The binder covers a surface of the target, a GIY-YIG domain-containing protein, made up of an exposed strand edge, the end of a nearby helix and the loop that follows it. The structures and binding effects described here may be plausible, but all are computed and none is measured.

Target sequence: MPSKVALIWSVYILRCADGTLYTGIAKDVDGRLASHNDGAGAKYTRSRLPVRLVFREEVGDHGAALRREIKIKAMAAGEKRELIATAGMPSNRADIKNLSQ

Starting design, a 67-residue minibinder: SVRRLPGGYYLVESFRGRRSIVSVRRDKKKGTINVRLINREGRKVTATVTNDRELDYFFYKFAKLLR

Predicted structure:
């Protein structure tokens, strides 16, 4: 089996115990999720355990994943919920019409 | 339109005739539903919804956004 999964960065979203959302990137999303729930993850999630994985998108190289993470972190909470609810399909007119944004 | 296929797959067809396959897996332990697809940029996406109402919302929106 090729090891391309280990080379592909994903962006992911966790739902924390307080209902808030946490966005991150990783090559091993399942391992990162376990790290969060063991209290070895980010400071934000350690006070909001347990966390659940609610969204995952395989992106590619590290830079592409970082750029995707930035865009998701800039979304309002409602936009993030829509992203999750549609599994990442674009739902705004800019994405549908031309992508000049 | 959304058509159920064997094995937890669904064929989604847009108004313009674009077709996509969506994999739906239910997690009975967590009471959640995992939706997997390849988006139009070729990226694999998995999202978790919590009930059939949210799954229906996903298919409603996905069929409209699939161009």
């Amino acid at each position: 089996m090729p090891s391309k999964v280990a080379l592909i960065w994903s962006v992911y979203i966790l739902r924390c115990a307080d209902g808030t959302l946490y966005t991150g990137i990783a090559k091993d999303v399942d391992g990162r999720l376990a790290s969060h729930n063991d209290g070895a993850g980010a400071k934000y999630t350690r006070s909001r355990l347990p966390v659940r994985l609610v969204f995952r998108e395989e992106v590619g190289d590290h830079g592409a994943a970082l750029r995707r993470e930035i865009k998701i972190k800039a979304m309002a909470a409602g936009e993030k919920r829509e992203l999750i609810a549609t599994a990442g399909m674009p739902s705004n007119r800019a994405d549908i019409k031309n992508l000049s944004q | 339109s959304v058509r159920r296929l064997p094995g937890g797959y669904y064929l989604v067809e847009s108004f313009r005739g674009r077709r996509s396959i969506v994999s739906v897996r239910r997690d009975k332990k967590k009471g959640t539903i995992n939706v997997r697809l390849i988006n139009r940029e070729g990226r694999k996406v998995t999202a978790t919804v919590t009930n059939d109402r949210e799954l229906d919302y996903f298919f409603y929106k996905f069929a409209k956004l699939l161009r």

In the starting model, the binder's fifth strand pairs with the target's strand, with backbone hydrogen bonds from binder Lys44, Thr46 and Thr48 to target Glu58, Arg56 and Val54, respectively. The binder's helix lies over the target from Glu82 to Pro90. Every substitution is in the binder, and each mutant is built on and compared with the template, the best design up to that point.

## Mutant 1: Phe58→His

There is reason to expect that Phe58→His makes binding to the target much weaker. In the template, Phe58 projects from the binder's helix onto target Thr86 and Ala87, whereas the mutant cannot be placed reliably on the target. Histidine is smaller and more polar, and probably covers these methyl-bearing side chains less well. The starting design remains the template.

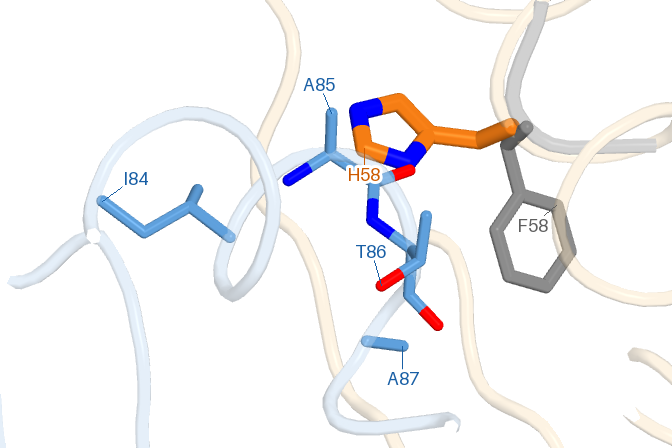
Phe58→His laid onto the template's pose near target Ile84 to Ala87, with the old side chain gray, the new one orange and target residues blue. Each close-up shows one of several predicted models, with close polar atoms joined by dashes; the text counts only contacts that most of the models share.

## Mutant 2: Ala47→Val

When introduced into this binder, Ala47→Val is predicted to improve binding. Alanine at this fifth-strand position touches target Ala87, and valine also reaches Ile84, suggesting that its extra methyl groups fill a nonpolar gap. The binder shifts as well. Its Tyr57 leaves target Glu82 and Ala85, while its Tyr9, Ser20 and Ile21 gain contacts with Ile96, Ser91 and Leu99 in the target's C-terminal tail. This mutant becomes the template.

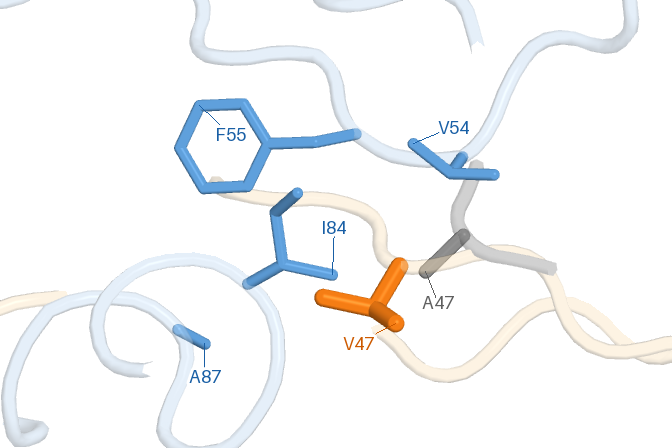
Ala47→Val with target Val54, Phe55, Ile84 and Ala87.

## Mutant 3: Val47→Ala/Lys61→Asp

Under Val47→Ala/Lys61→Asp, the computed affinity moves sharply downward. In the template, binder Val47 rests against target Ile84 and Ala87, and Lys61 on the binder's helix forms a salt bridge with target Glu82 and touches Ala85. No dependable complex emerges for the mutant. Since it amounts to the starting design plus Asp61, the charge reversal is the likely cause, trading attraction to target Glu82 for repulsion.

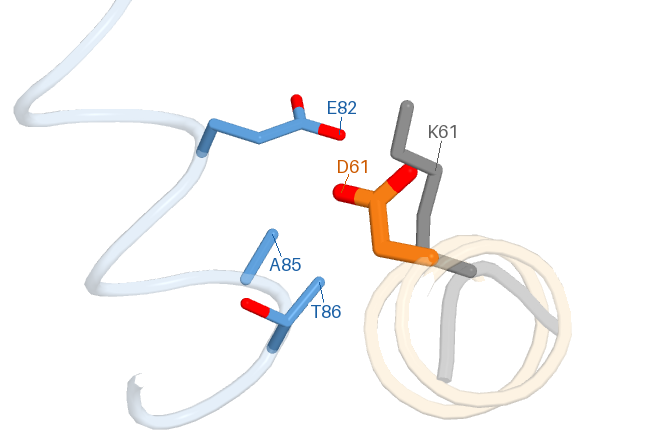
Lys61→Asp laid onto the template's pose, with target Glu82, Ala85 and Thr86.

## Mutant 4: Val45→Trp/Val49→Gln

Val45→Trp/Val49→Gln is expected to make binding much weaker. Both sites are on the binder's fifth strand, where Val45 nestles against target Phe55, Glu57 and Ala87, and Val49 only grazes target Arg52. The mutant has no well-defined binding mode. Tryptophan may be too large for the space, and glutamine may favor the strand less than valine does, but their effects cannot be separated.

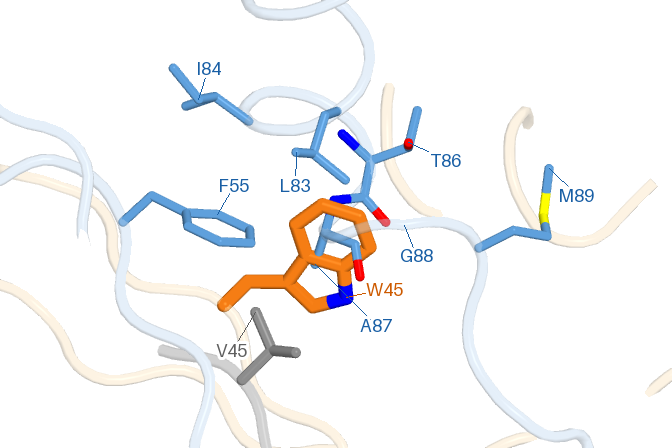
Val45→Trp laid onto the template's pose, with target Phe55, Ile84 and Ala87.

## Mutant 5: Val49→Glu

Introduced alone, Val49→Glu severely impairs predicted binding. The mutant finds no convincing position on the target, which the marginal contact of binder Val49 with target Arg52 does not explain. Valine may instead support the binder's own fold, an inference that also fits the result with glutamine here.

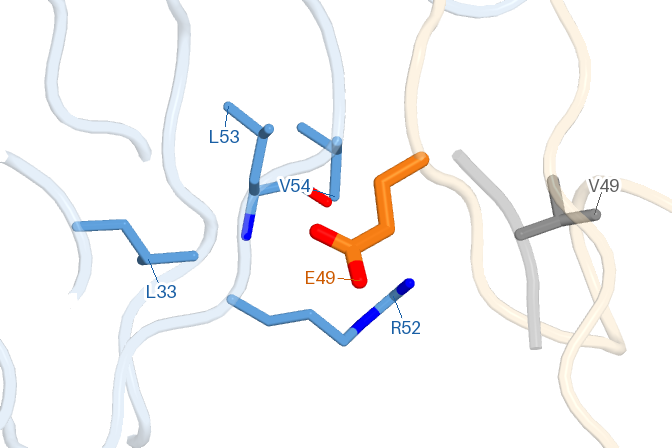
Val49→Glu laid onto the template's pose, with target Leu33, Arg52, Leu53 and Val54.

## Mutant 6: Arg40→Leu/Thr48→Asn

Under Arg40→Leu/Thr48→Asn, the modelled affinity falls steeply. Arg40, in a binder loop, lies against target Met89 and Pro90 and shares a backbone hydrogen bond with Met89, while binder Thr48 pairs with target Val54. The mutant's placement is too uncertain to assign new contacts. Either substitution could disturb a backbone pairing, leucine by altering the loop and asparagine through its low preference for strands.

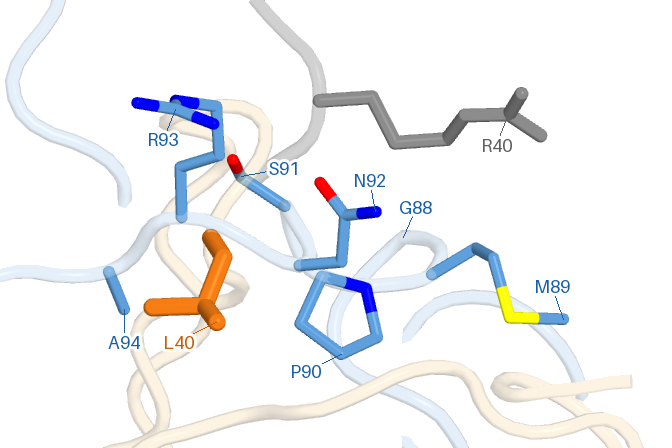
Arg40→Leu laid onto the template's pose, with target Gly88 to Ala94.

## Mutant 7: Tyr9→Val

There is reason to expect that Tyr9→Val makes binding neither stronger nor weaker. Tyr9, on the binder's second strand, contacts target Ile96 and Leu99, and the shorter valine reaches only Ile96. The contact with Leu99 therefore appears to contribute little. The template retains tyrosine.

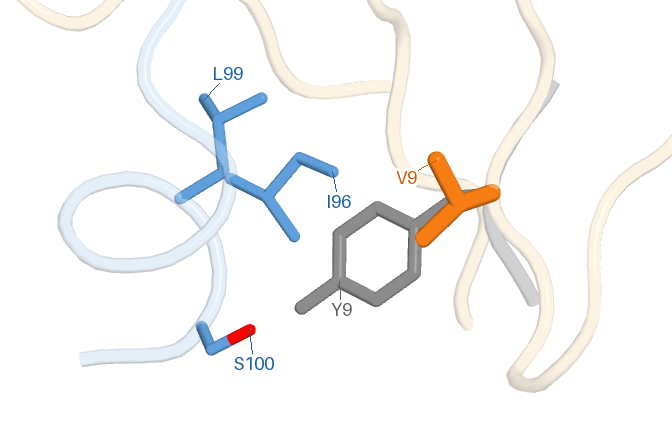
Tyr9→Val with target Ile96, Leu99 and Ser100.

## Mutant 8: Arg19→Glu/Arg43→Leu

When introduced into this binder, Arg19→Glu/Arg43→Leu greatly impairs computed binding. Arg19, on the binder's third strand, merely brushes target Ser91 and Asn92. Arg43, on its fifth, runs along target Glu57, Glu58 and Val59 and forms a salt bridge with Glu57. The mutant yields no reliable complex. Losing a positive charge beside this acidic patch is a plausible cause, although the pair does not isolate it.

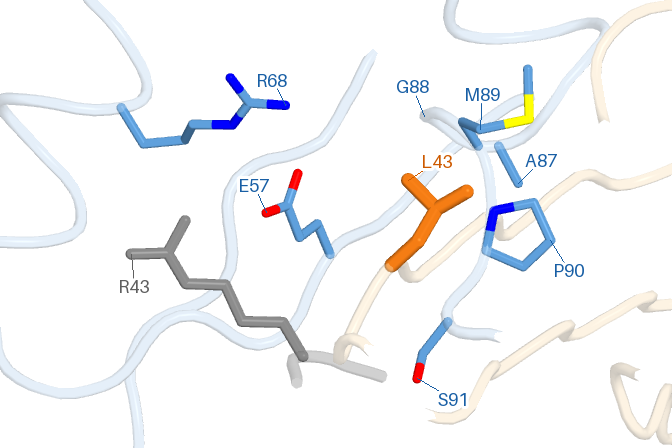
Arg43→Leu laid onto the template's pose, with target Glu57, Arg68 and Ala87 to Ser91.

## Mutant 9: Arg19→Lys

Under Arg19→Lys, the predicted affinity hardly moves. Lysine preserves both the positive charge and the glancing contact with target Ser91 and Asn92. Elsewhere, binder Lys44 loses a hydrogen bond to the backbone of target Asn98, at no evident cost. The substitution is not carried forward.

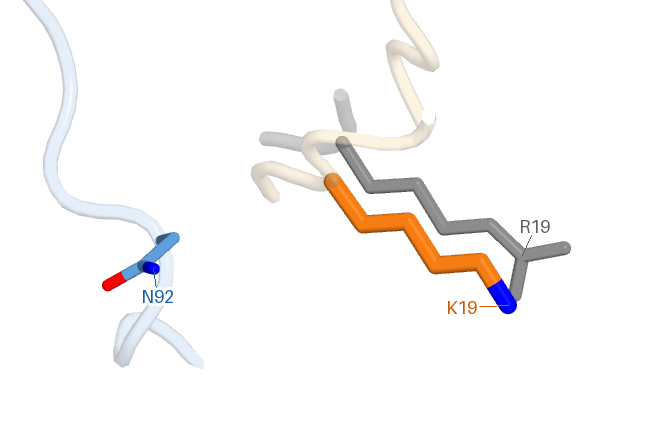
Arg19→Lys with target Asn92.

## Mutant 10: Arg40→Leu

Arg40→Leu by itself is expected to make binding far weaker. Arginine holds the binder's loop against target Met89 and Pro90, and with leucine no trustworthy arrangement is found. Leucine could form the same backbone hydrogen bond, so arginine's reach or polarity probably matters. This substitution is sufficient to account for mutant 6, leaving the effect of Thr48→Asn unknown.

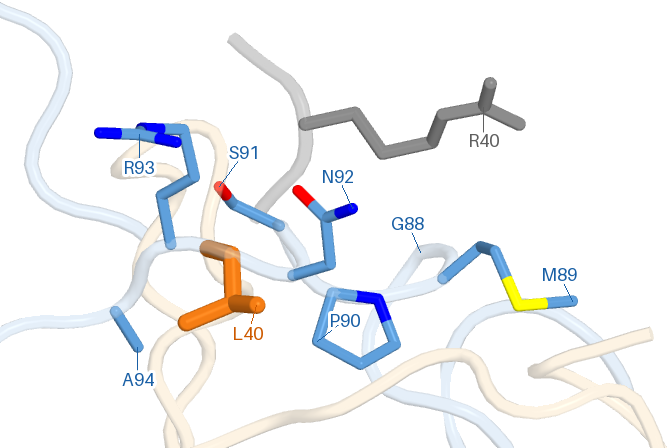
Arg40→Leu laid onto the template's pose, with target Met89, Pro90 and their neighbors.

## Mutant 11: Thr46→Tyr

When introduced into the template, Thr46→Tyr strongly impairs modelled binding. Tyrosine keeps this fifth-strand position's backbone pairing and side-chain contact with target Arg56, and adds packing and a hydrogen bond with Glu58. However, the binder shifts, losing contacts with target Ser91 and Ile96 as its Phe62 meets target Met89. The local contacts do not explain the outcome, though the bulky ring may force a less favorable overall fit.

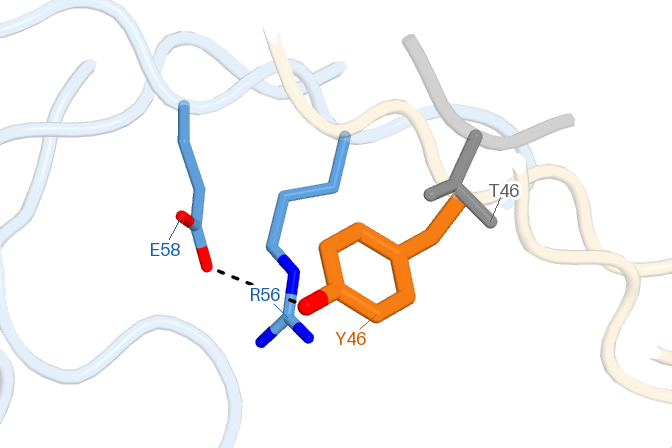
Thr46→Tyr with target Arg56 and Glu58.

## Mutant 12: Lys44→Arg/Val47→Met

Under Lys44→Arg/Val47→Met, the computed affinity drops markedly. Binder Arg44 still pairs with target Glu58 but lacks lysine's hydrogen bonds to the backbone of target Asn98 and Gln101. Binder Met47 keeps target Ala87 but touches Ala85 in place of Ile84. The binder moves, regaining the hydrogen bond from its Tyr57 to target Glu82 and giving up contacts with target Ser91 and Ile96. Methionine may be too long for the gap that valine fills, but either substitution could be responsible.

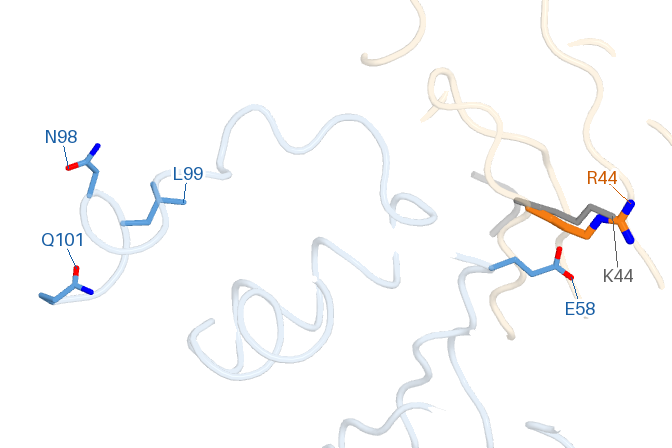
Lys44→Arg with target Glu58, Asn98, Leu99 and Gln101.

## Mutant 13: Arg43→Gln

There is reason to expect that Arg43→Gln makes binding much weaker. Glutamine is polar but uncharged and cannot replace the salt bridge to target Glu57, and the mutant has no clear position on the target. Together with mutant 8, this suggests that the site favors a long, positive side chain, despite the like charge of target Arg68 nearby.

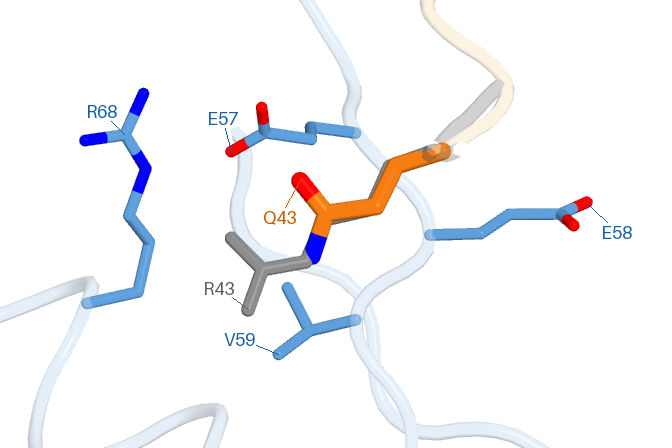
Arg43→Gln with target Glu57, Glu58, Val59 and Arg68.

## Mutant 14: Lys30→His

When introduced into this binder, Lys30→His has essentially no effect on predicted binding. Lys30, in a binder loop, only skims target Asp30, and histidine makes no persistent contact. The position appears too peripheral for its charge to matter, and the template is unchanged.

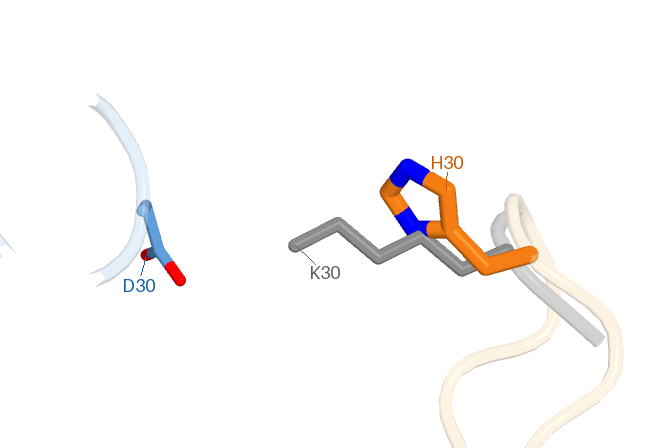
Lys30→His with target Asp30.

## Mutant 15: Thr46→Leu/Thr48→Ile

Under Thr46→Leu/Thr48→Ile, the predicted affinity moves upward. Binder Leu46 retains the backbone pairing and packing with target Arg56. Binder Ile48 keeps the backbone hydrogen bond to target Val54 and adds packing against Leu53 and Val54. Isoleucine has threonine's strand-favoring branched shape without the hydroxyl, which plausibly suits this nonpolar patch, but neither substitution can be credited alone.

The binder also shifts, bringing its Phe62 onto target Ala87 and Met89 and its Arg36 near the like-charged target Arg56. Contacts with target Ser91 and Ile96 disappear, as in mutants 11 and 12, so their loss alone is unlikely to explain those results. Both substitutions enter the template.

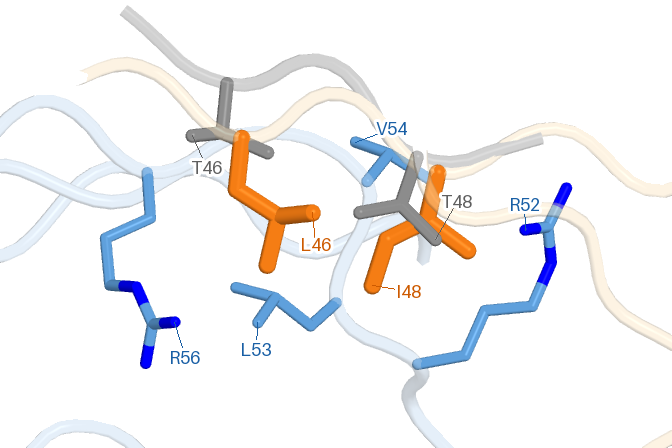
Thr46→Leu/Thr48→Ile with target Arg52, Leu53, Val54 and Arg56.

## Mutant 16: Leu65→Ala

Leu65→Ala is expected to make binding stronger. Both side chains touch target Thr86 from the binder's helix, and the differences lie elsewhere. Binder Asn39 gains a hydrogen bond to the backbone of target Ala87 and a contact with Met89. Binder Glu41 no longer sits near the like-charged target Glu57, while binder Val47 loses contact with target Ala87. Small, helix-favoring alanine may let the binder settle more comfortably against the target's loop. This mutant becomes the template.

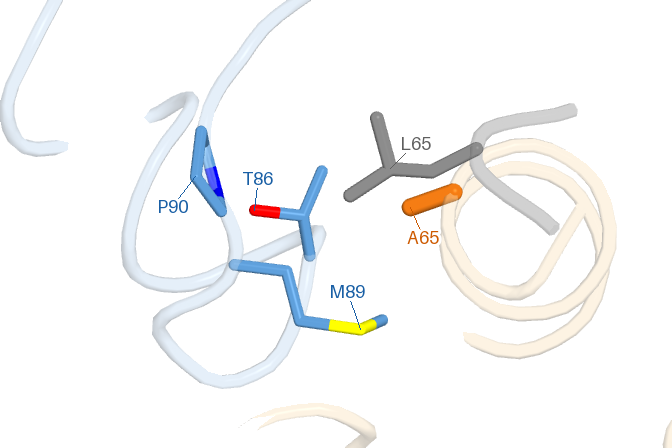
Leu65→Ala with target Thr86, Met89 and Pro90.

## Mutant 17: Arg16→Lys

When introduced into the template, Arg16→Lys leaves modelled binding about the same. Neither side chain makes lasting contact with the target from this binder loop, and the charge is conserved. Arginine is retained.

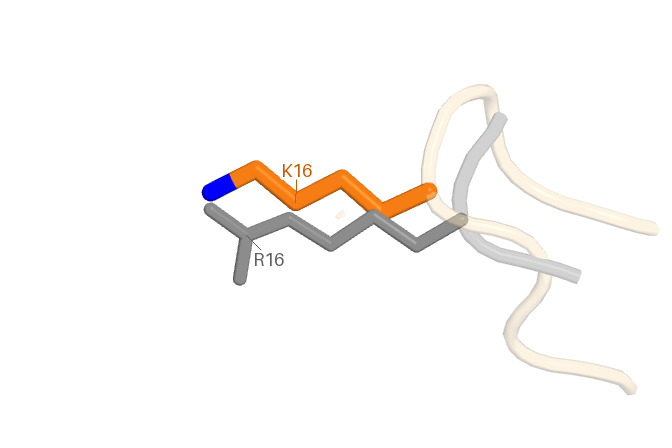
Arg16→Lys, with no target residue close enough to be drawn.

## Mutant 18: Ile48→Met

Under Ile48→Met, the computed affinity moves downward. Methionine keeps both the contact with target Leu53 and the backbone hydrogen bond to Val54, so the contacts do not account for the decline. A flexible, unbranched side chain may support the binder's strand less well. The template keeps isoleucine.

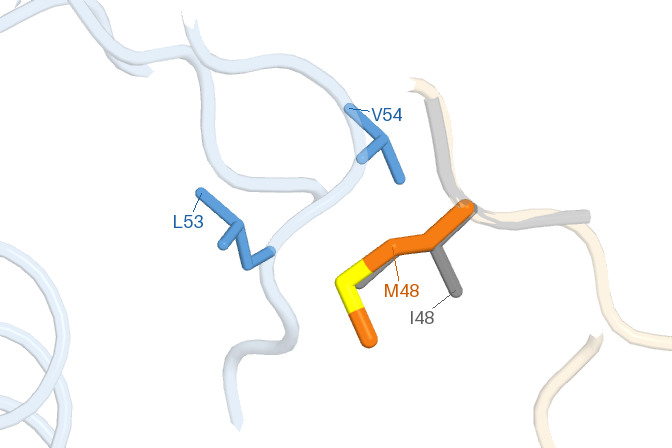
Ile48→Met with target Leu53 and Val54.

## The resulting design and the target's preferences

The best design overall is mutant 16, which carries Thr46→Leu/Ala47→Val/Thr48→Ile/Leu65→Ala. It is predicted to bind far better than the starting design, and its interface is modelled with confidence.

Final sequence: SVRRLPGGYYLVESFRGRRSIVSVRRDKKKGTINVRLINREGRKVLVIVTNDRELDYFFYKFAKALR

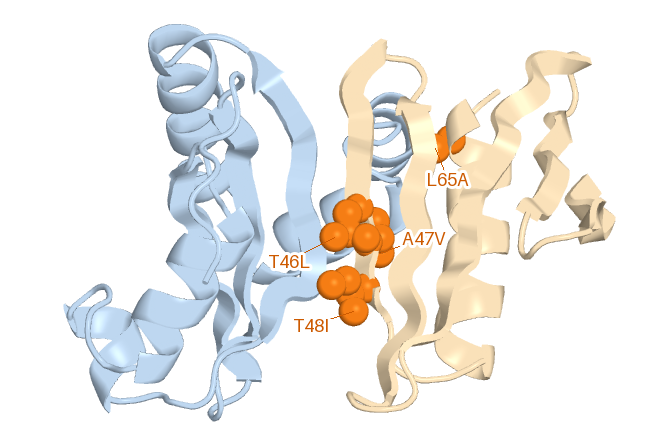
The whole final complex, with the target pale blue, the binder pale orange and the side chains that differ from the start as orange spheres.

The predictions favor a binder strand that pairs through positions 44, 46 and 48 with target Glu58, Arg56 and Val54 and carries moderately sized aliphatic side chains. On the binder, these are Val45 against target Phe55, Val47, and Leu46 together with Ile48, the latter against target Leu53. Binder Val49 is also worth keeping, although it has little contact with the target.

Around this strand, the predictions favor positive charges at binder positions 43 and 61, facing target Glu57 and Glu82, and binder Arg40 beside target Met89. On the binder's helix, they favor phenylalanine at 58 over target Ala87 and a small residue at 65 beside target Thr86. Binder positions 9, 16, 19 and 30 tolerate the single substitutions tried, and contacts with the target's tail appear dispensable.

The substitutions to avoid, by the same predictions, are those that neutralize binder Arg43, reverse the charge of Lys61, or place leucine at 40, tyrosine at 46, methionine at 48, glutamate at 49 or histidine at 58. Tryptophan at 45 and methionine at 47 are also suspect, though each appears only alongside another substitution.